The binder covers a mixed patch on a bacterial toxin, which may be only one domain of the full protein. Acidic residues lie beside exposed strand edges and loops whose backbones are open to hydrogen bonding, with small greasy spots in between. The heavy chain spans most of this patch and the light chain holds one edge, near the toxin's C-terminal end. The structures and binding effects described here all come from computation, not from experiments, so whether any of these antibodies really binds is unknown.

Target, the bacterial toxin: MCATLYSMKPINWNSTKNQQLISERGISFEDIVFYLQQGALLDDTEHPNSDKYPNQRVFVINIDDYAYLVPYVENQKEIFLKTVIPSRKATKQYLGES

Starting antibody, heavy-chain and light-chain variable domains: VH: QVQLQESGPGLVKPSETLSLTCTVSGGSSLIRLGLWGWIRQPPGKGLEWIGSILGAVITNYNPSLKSRVTISVDTSKNQFSLKMNSMTAADTAVYYCARLANLRLRSTRGRILPIIYYWGQGTLVTVSS VL: QSALTQPPSVSGAPGQRVAISCTGSSANIGAGYGAHWYQQLPRTAPKLLIYGNDKRFSGVPDRFSGSQSGTSASLVITGLQPEDEADYFCQSYDSSLNAIVFGTGTKVTVL

Folding the sequences together gives this model.
Amino acid sequence: MCATLYSMKPINWNSTKNQQLISERGISFEDIVFYLQQGALLDDTEHPNSDKYPNQRVFVINIDDYAYLVPYVENQKEIFLKTVIPSRKATKQYLGES
Amino acid sequence: QVQLQESGPGLVKPSETLSLTCTVSGGSSLIRLGLWGWIRQPPGKGLEWIGSILGAVITNYNPSLKSRVTISVDTSKNQFSLKMNSMTAADTAVYYCARLANLRLRSTRGRILPIIYYWGQGTLVTVSS
Amino acid sequence: QSALTQPPSVSGAPGQRVAISCTGSSANIGAGYGAHWYQQLPRTAPKLLIYGNDKRFSGVPDRFSGSQSGTSASLVITGLQPEDEADYFCQSYDSSLNAIVFGTGTKVTVL
Repeated sequence: MCATLYSMKPINWNSTKNQQLISERGISFEDIVFYLQQGALLDDTEHPNSDKYPNQRVFVINIDDYAYLVPYVENQKEIFLKTVIPSRKATKQYLGES
Repeated sequence: QVQLQESGPGLVKPSETLSLTCTVSGGSSLIRLGLWGWIRQPPGKGLEWIGSILGAVITNYNPSLKSRVTISVDTSKNQFSLKMNSMTAADTAVYYCARLANLRLRSTRGRILPIIYYWGQGTLVTVSS
Repeated sequence: QSALTQPPSVSGAPGQRVAISCTGSSANIGAGYGAHWYQQLPRTAPKLLIYGNDKRFSGVPDRFSGSQSGTSASLVITGLQPEDEADYFCQSYDSSLNAIVFGTGTKVTVL
């Protein structure tokens, strides 16, 4: 699966994972691309488990009143989204206590 | 943990062009995908939004300044910049670069709310002959 | 332009309550854009305090609160402390200007 942001580099993902996210959380990687295009990106950080995932980074994205972590890898050809994780810790850190 | 640092001249002659740069540290894709902006504050006065750039491409400028302002991104240097033409004494101010974000909250009925999420430390620009 | 208007100053003794108004219009606060609040300590850059009318940003003490009524917003500081002495600015978006707009600023003095 593929989408392109106005920033030139294509964004891809595993289609089976996307269907799983839709069924379990009601959120697709296409939704993530939409939120990026709207300016909802709060941060772009190293993966918190850098020992296990040394080459992964994380987008922190606001969706409604909550922060979502979107682990990804990037090479010269693409940005590849791994999953979408709602995060209470990130919500507290980036948006405050709710 | 994005950090923002303004750089550029502190003194500009009247009628000349101000050129400021903001160096962004702490994120590899953030400069390309983020929402960045410039705000200024004349000494002892309030804040004025100058303009913003989203995704390195989409600009929005304060209508009162639009004819004189250009904001751009240099992704290779992790920088975004402000150019402001035809400077006058009224343009003397502290200039802040900023990281913005567009939030959509349930309470705002789907409105997109631009906020200034993180601010640089600011740099004073004096316009004097 | 439809600036957001704030009182120039408010004051209170330590432990007291102060309120700062932000008067907007149907093109900004009243159009669903709400208000956000920034604290500017002396000789420093502003920092985000409240967003979306009433949501405290990370690390902000619960003595700071915000609300909206109609086209106006309010910031309330309870239990006023010496470190709260600062300038406070409200901010919204104005749909008629297609612009971010700031309030005129309020200096809070702790007596």

Numbering simply runs along each chain, so it won't match standard antibody schemes.

In the starting model, heavy-chain Arg32 and Arg106 form salt bridges with the toxin's Glu74 and Asp65. Heavy-chain Asn102 bonds with the backbones of target Gln38 and Gly39, while heavy-chain Leu103 packs on target Asn62. On the light chain, Tyr51 and Ser58 reach target residues Lys92, Gln93 and Leu95. This antibody is the first reference, and each mutant is compared with the best design so far.

Is the heavy-chain pair Ser28Ala and Ser29Gly, made together in CDR-H1, an upgrade? No, more of a sidegrade: predicted binding is about the same, and the reference stays. Ser28 hydrogen-bonds to target Arg57, and Ser29 reaches Asp44, Tyr72 and Glu74. Ala28 has no steady contact, and Gly29 only grazes Asp44. Heavy-chain Arg99 also loses its bond to the backbone of target Leu41 and its packing on Leu42. That looks like a real cost, so the contacts don't explain the steady prediction.

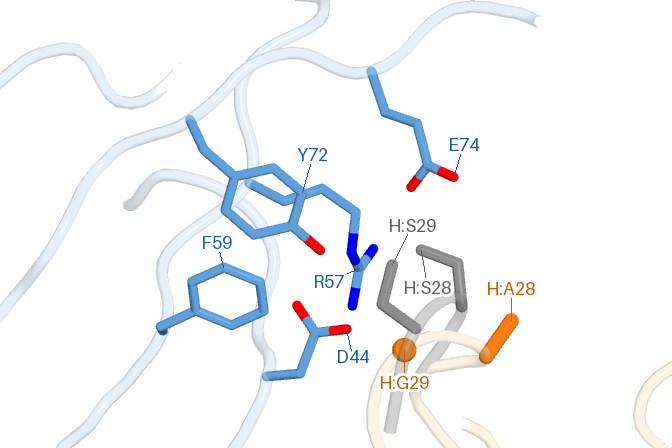
Heavy-chain Ser28Ala and Ser29Gly near target Asp44, Arg57, Phe59, Tyr72 and Glu74, with old side chains in gray, new ones in orange and the target in blue. The close-ups each come from a single predicted structure, whose polar contacts are dashed; the text counts only contacts that most of the models share.

Describe the binding consequence of the heavy-chain Leu54Tyr mutant. Decline, according to the prediction, so the reference is kept. Leu54, in CDR-H2, packs on target Gly39. Tyr54 still does, and it adds packing on Gln37 and a hydrogen bond to the backbone of Leu36. Elsewhere, though, heavy-chain Ser29 loses its bonds to target Asp44 and Glu74. The larger aromatic side chain may gain its local contacts at the expense of CDR-H1.

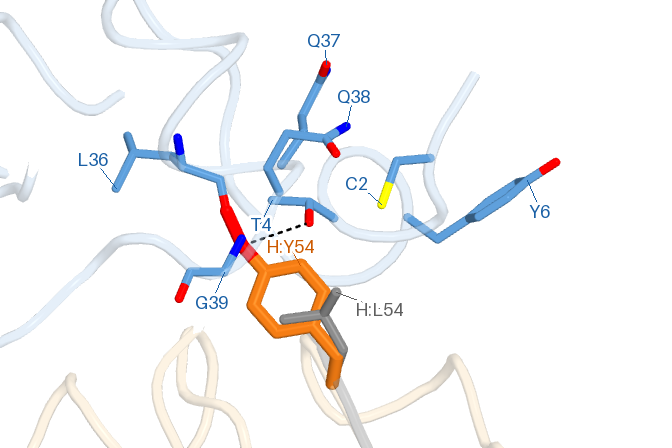
Heavy-chain Leu54Tyr beside target Leu36, Gln37 and Gly39.

True or false: with heavy-chain Gly34Asp, the binder no longer binds the toxin as well as the reference. True, it is predicted to bind far less well, and the mutation is dropped. Gly34 sits in CDR-H1 and makes only slight contact with target Leu41. With Asp there, the model no longer settles on a trustworthy placement for this residue. Glycine has no side chain, so a likely reason is that this spot can't take the added bulk and negative charge.

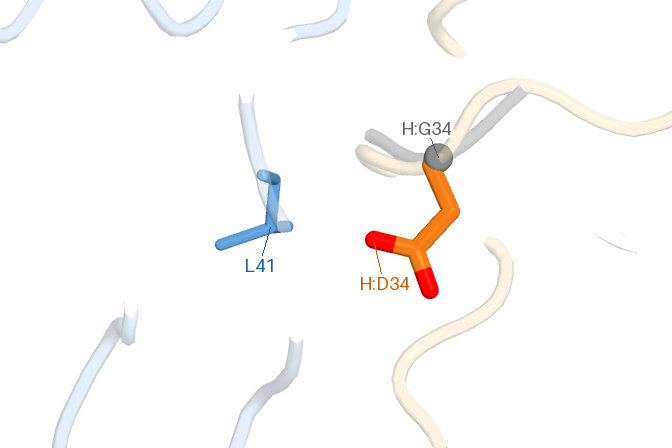
Heavy-chain Gly34Asp, with target Leu41.

Is the interaction with the toxin likely to be reinforced by heavy-chain Tyr117Leu? Yes, likely reinforced: the prediction is plainly better, and this mutant becomes the new reference. Tyr117, late in CDR-H3, packs on target Leu42 and hydrogen-bonds to the backbone of Tyr94. Leu117 gives up that bond and keeps only a light touch on Leu42. By contacts alone this should be a loss, so they leave the gain unexplained.

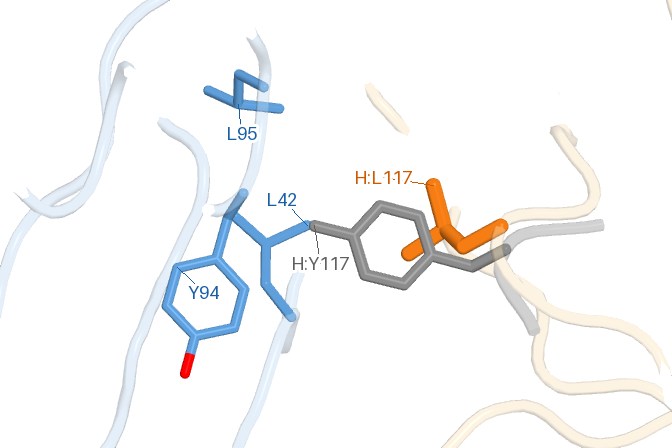
Heavy-chain Tyr117Leu near target Leu42, Tyr94 and Leu95.

Statement: heavy-chain Ser29Asn would impair recognition of the toxin. True? Not true; recognition is predicted to improve, and Asn29 joins the reference. In the current model, Ser29 has slipped to a faint contact with target Asp44. Asn29 makes a backbone hydrogen bond to Asp44, packs on Phe59, and hydrogen-bonds to Tyr72 and Glu74. Heavy-chain Leu33 loses its packing on target Met8 in exchange. The gain probably reflects asparagine's longer polar side chain, which has more to offer these polar neighbors.

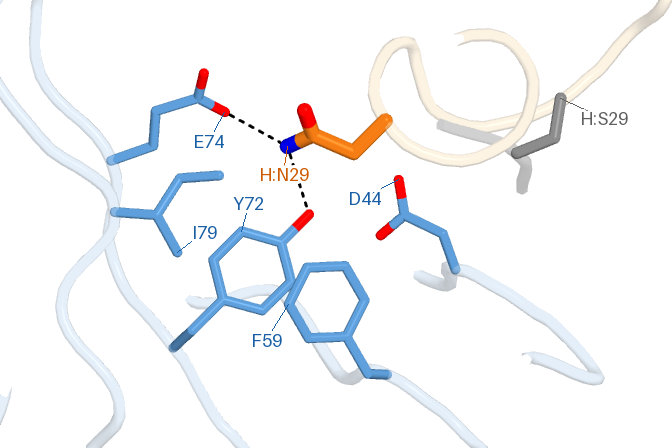
Heavy-chain Ser29Asn among target Asp44, Phe59, Tyr72 and Glu74.

Is heavy-chain Leu103Ile an upgrade? No, a downgrade in the prediction, so Leu103 stays in the reference. Both side chains pack on target Asn62, from the middle of CDR-H3. Around them, the backbone of heavy-chain Arg104 gains a hydrogen bond to Asn62, while that of Arg106 loses one to Asp65. Leucine and isoleucine match in size and greasiness but branch differently, so shape may be what matters here.

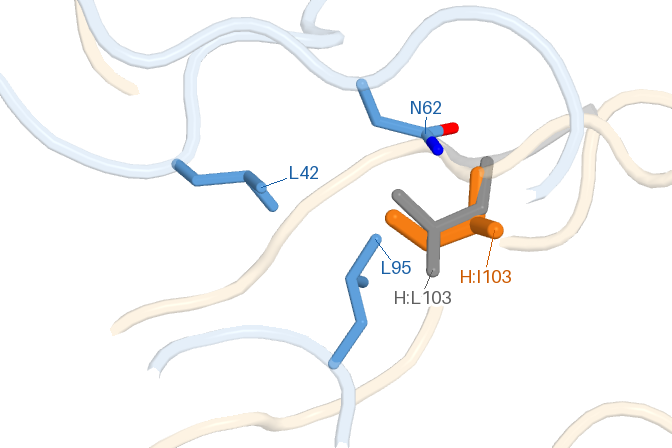
Heavy-chain Leu103Ile by target Asn62, Leu42 and Leu95.

Describe the binding consequence of the light-chain Tyr51Leu and Ser58Asp mutant, two mutations made together. Improvement, in the prediction, and both are carried into the new reference. Tyr51, a framework residue, packs on target Leu95 and bonds to its backbone; Leu51 keeps only the packing. Ser58, in CDR-L2, bonds to the backbones of Lys92 and Gln93, whereas Asp58 packs on Gln93. On the heavy chain, Leu33 regains target Met8, Leu103 now packs on Leu95 as well, and the backbone of Arg104 bonds to Asn62. That extra greasy contact may outweigh the lost hydrogen bonds, but the two mutations can't be credited separately.

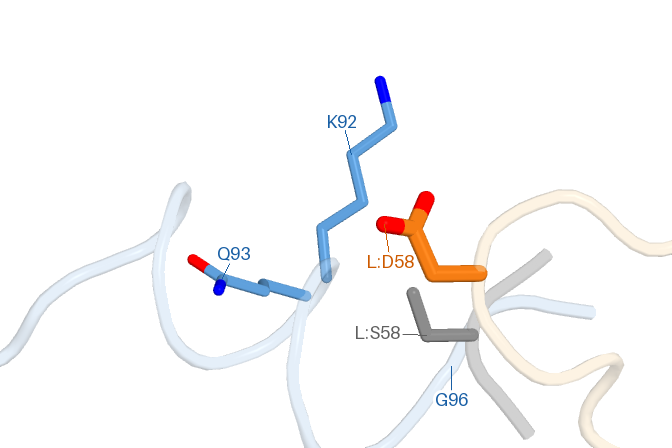
Light-chain Ser58Asp near target Lys92, Gln93 and Gly96.

True or false: with heavy-chain Val57Asp, the binder no longer binds the toxin as well as the reference. False; it is predicted to bind just as well, though not better, so Val57 remains. This CDR-H2 residue packs on target Ala3, and Asp57 packs on Tyr6 instead. One modest contact replaces another, which may be why a change from greasy to charged makes so little difference.

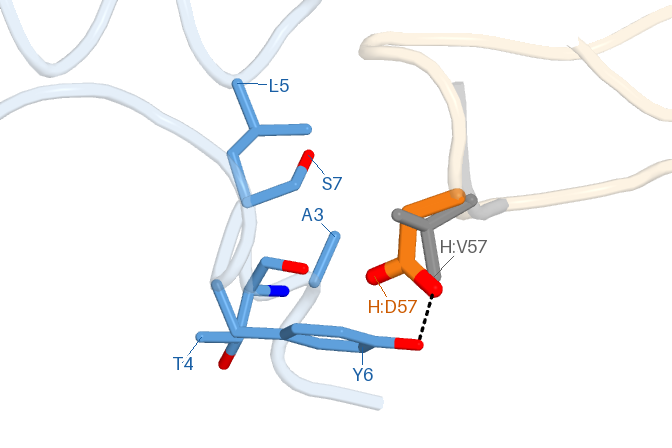
Heavy-chain Val57Asp beside target Ala3 and Tyr6.

Is the interaction with the toxin likely to be reinforced by heavy-chain Ile112Leu? No, likely left as is, and the reference doesn't change. Ile112 lies in CDR-H3 and only brushes target Gln38; Leu112 does the same. Swapping one greasy side chain for another of equal size, at a spot with so little contact, would be expected to change little.

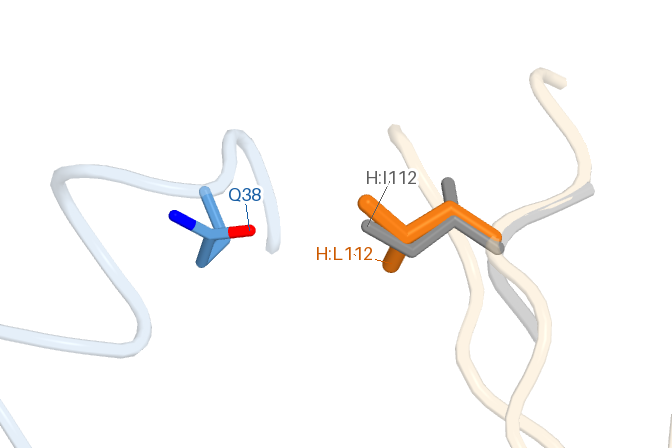
Heavy-chain Ile112Leu with target Gln38.

Statement: heavy-chain Leu117Tyr, which restores the starting residue, would impair recognition of the toxin. True? Not true; recognition is predicted to hold steady, and the reference keeps Leu117. Leu117 only skims target Leu42 and Tyr94. Tyr117 packs on both and hydrogen-bonds to the backbone of Tyr94, yet the prediction doesn't rise. Leucine's earlier advantage has also faded in this changed background, and the contacts don't say why.

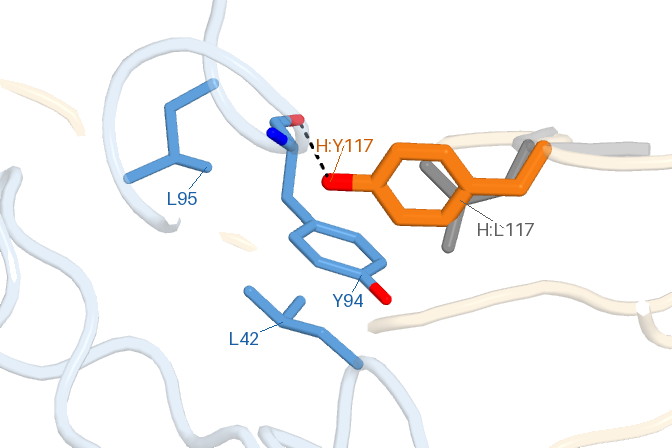
Heavy-chain Leu117Tyr near target Leu42, Tyr94 and Leu95.

Is heavy-chain Ile58Val an upgrade? No, more of a sidegrade by prediction, and Ile58 stays. In the reference, this CDR-H2 side chain hardly meets target Ala3, and the slightly smaller Val58 has no lasting contact at all. With so little to lose, a flat result is unsurprising.

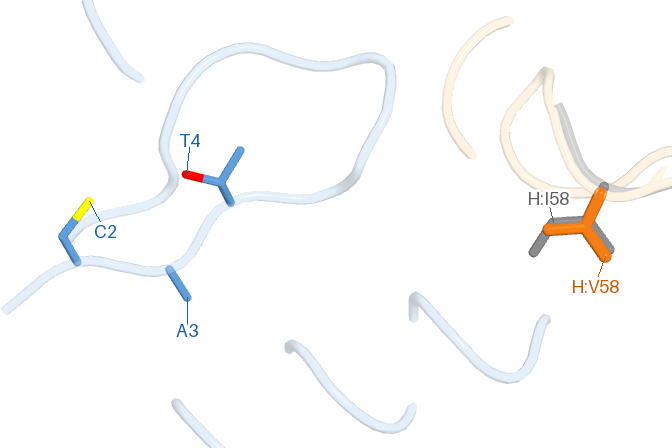
Heavy-chain Ile58Val near target Cys2, Ala3 and Thr4.

Describe the binding consequence of the heavy-chain Asn29Ser mutant, another return to the starting residue. None, or close to it, in the prediction; the reference retains Asn29. Ser29 keeps the backbone bond to target Asp44 and the hydrogen bond to Glu74, and it packs on Phe59. Only the bond to Tyr72 goes. Serine is shorter but still polar, which may be enough now that this loop is well placed.

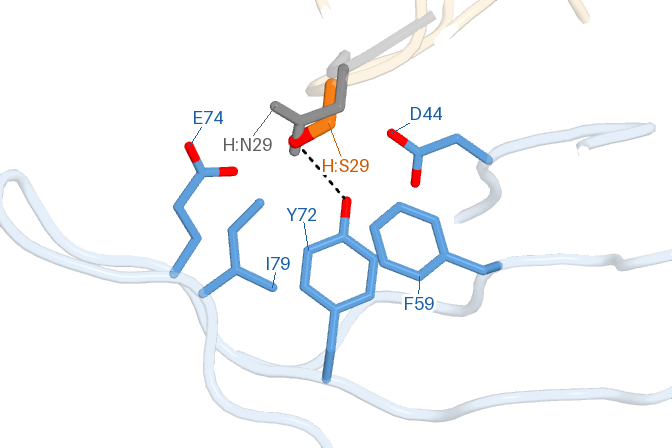
Heavy-chain Asn29Ser among target Asp44, Phe59, Tyr72 and Glu74.

True or false: with heavy-chain Gly55Ala, the binder no longer binds the toxin as well as the reference. False; it is expected to bind just as well, and Gly55 is kept because nothing is gained. The backbone of Gly55, in CDR-H2, hydrogen-bonds to target Ser7. Ala55 loses that bond and lightly touches Tyr6. Alanine adds only a small methyl group, so the site seems to tolerate it, though the contacts don't show what offsets the lost bond.

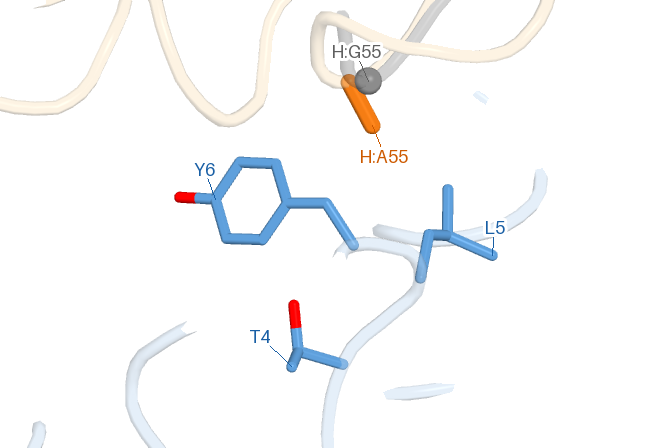
Heavy-chain Gly55Ala near target Thr4, Leu5 and Tyr6.

Is the interaction with the toxin likely to be reinforced by heavy-chain Arg104Lys together with light-chain Leu51Phe? No, likely undermined, and by a wide margin in the prediction, so neither mutation is kept. Lys104 preserves both the positive charge and the backbone bond to target Asn62, and Phe51 still packs on Leu95. The damage appears next door, where light-chain Lys55 and Phe57 lose their packing on target Gly96 and Tyr94. The bulkier aromatic ring at light-chain 51 may crowd that edge, but the pair was never separated, so Arg104Lys could share the blame.

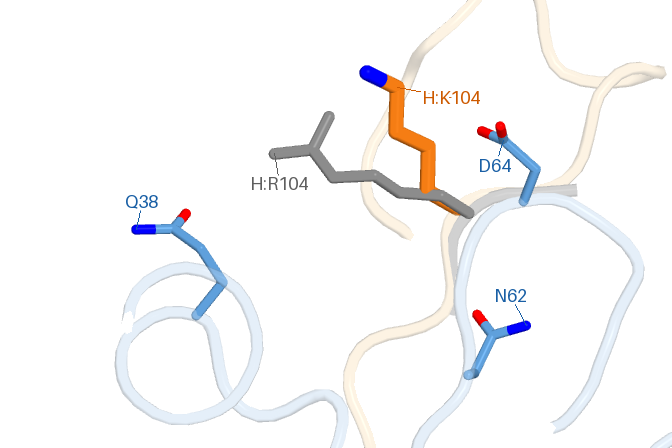
Heavy-chain Arg104Lys near target Gln38, Asn62 and Asp64.

Statement: heavy-chain Tyr118Phe combined with light-chain Lys55Leu would impair recognition of the toxin. True? True, recognition is predicted to be badly impaired, and the reference stands. Tyr118 grazes target Tyr94, and Lys55 packs on Gly96; neither replacement holds a steady contact. The whole modelled pose shifts, and heavy-chain Leu33 loses target Met8. The pair removes a hydroxyl group and a positive charge, either of which might matter, and nothing here tells them apart.

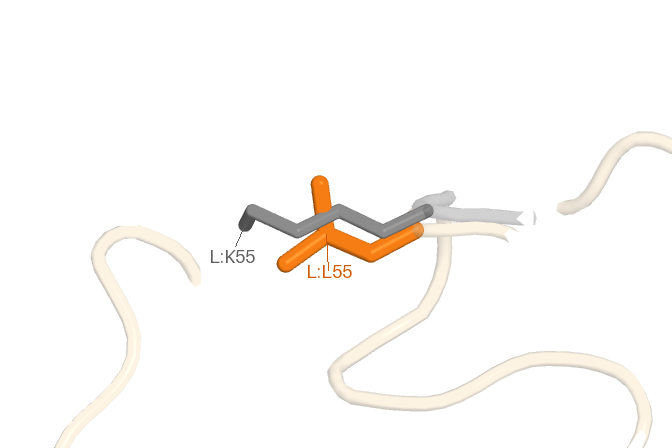
Light-chain Lys55Leu, with no target residue close enough to be drawn.

Is heavy-chain Leu103Phe an upgrade? No, a steep downgrade in the prediction, and Leu103 survives again. Leu103 packs on target Asn62 and Leu95. Phe103 leaves both and packs on Asp65. The backbone bond to Asn62 also moves, from heavy-chain Arg104 to Asn102. The larger ring probably doesn't fit where leucine does, and it ends up against a charged residue that offers it little.

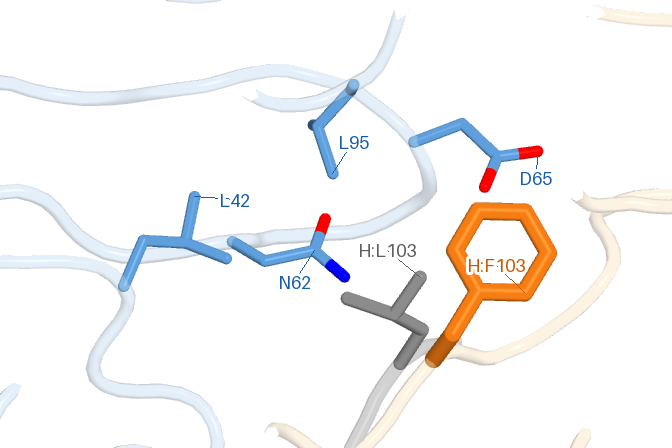
Heavy-chain Leu103Phe among target Asn62, Asp65 and Leu95.

Describe the binding consequence of the mutant joining heavy-chain Asn102Val to light-chain Phe57His. Decline, in the prediction, so both original residues stay. Val102 keeps the backbone pairing with target Gly39 and the packing there, but loses the side-chain hydrogen bond to the backbone of Gln38. His57 swaps firm packing on Tyr94 for faint touches on Gln93, Tyr94 and Gly96. Valine can't hydrogen-bond through its side chain, and histidine is more polar than phenylalanine, so either change could contribute.

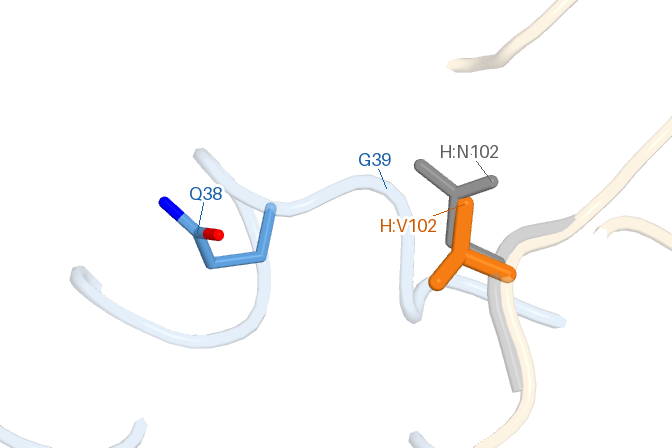
Heavy-chain Asn102Val beside target Gln38 and Gly39.

The best design overall is therefore the reference set by the light-chain pair. It carries heavy-chain Ser29Asn and Tyr117Leu with light-chain Tyr51Leu and Ser58Asp, and it is predicted to bind far better than the starting antibody.

Final antibody, heavy-chain and light-chain variable domains: VH: QVQLQESGPGLVKPSETLSLTCTVSGGSNLIRLGLWGWIRQPPGKGLEWIGSILGAVITNYNPSLKSRVTISVDTSKNQFSLKMNSMTAADTAVYYCARLANLRLRSTRGRILPIILYWGQGTLVTVSS VL: QSALTQPPSVSGAPGQRVAISCTGSSANIGAGYGAHWYQQLPRTAPKLLILGNDKRFDGVPDRFSGSQSGTSASLVITGLQPEDEADYFCQSYDSSLNAIVFGTGTKVTVL

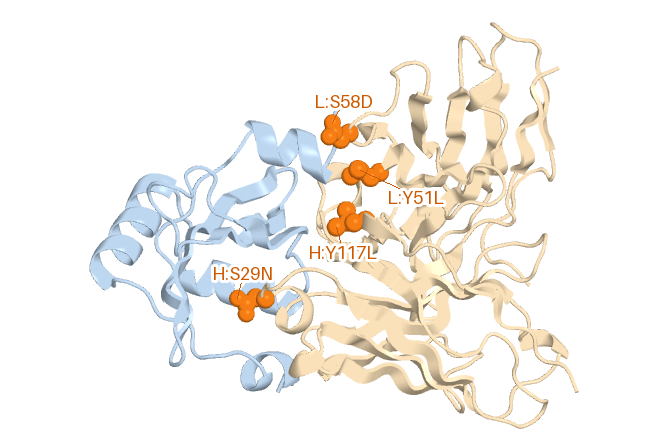
The whole final complex, with the toxin in pale blue, the antibody in pale orange and the mutated side chains as orange spheres.

What does this toxin want from a binder? The predictions favor a leucine at heavy-chain 103, packed against target Asn62 and Leu95; isoleucine is worse there and phenylalanine much worse. They favor glycine at heavy-chain 34, where aspartate is very costly, and leucine over tyrosine at heavy-chain 54.

Heavy-chain 29 suits a small polar side chain facing target Asp44, Tyr72 and Glu74. Asparagine helped when it arrived, yet serine later did about as well, and even glycine, paired with Ser28Ala, cost nothing in the starting design. Those bonds look useful rather than essential. Leucine at heavy-chain 117 helped early but later only matched tyrosine.

At the light-chain edge, leucine at 51 and aspartate at 58 are favored as a pair. Keeping light-chain Lys55 and Phe57, along with heavy-chain Asn102, Arg104 and Tyr118, is the cautious choice, since the mutants that changed them all fell, but always two mutations at a time. Heavy-chain 55, 57, 58 and 112 tolerated the single changes tried, so they offer room to adjust other properties.

Heavy-chain Arg32 and Arg106 still form salt bridges with target Glu74 and Asp65. Neither was mutated, but opposite charges make them sensible to keep. Above all, the predictions warn against adding bulk or charge where the fit is already close, and against judging a mutation by its number of contacts alone.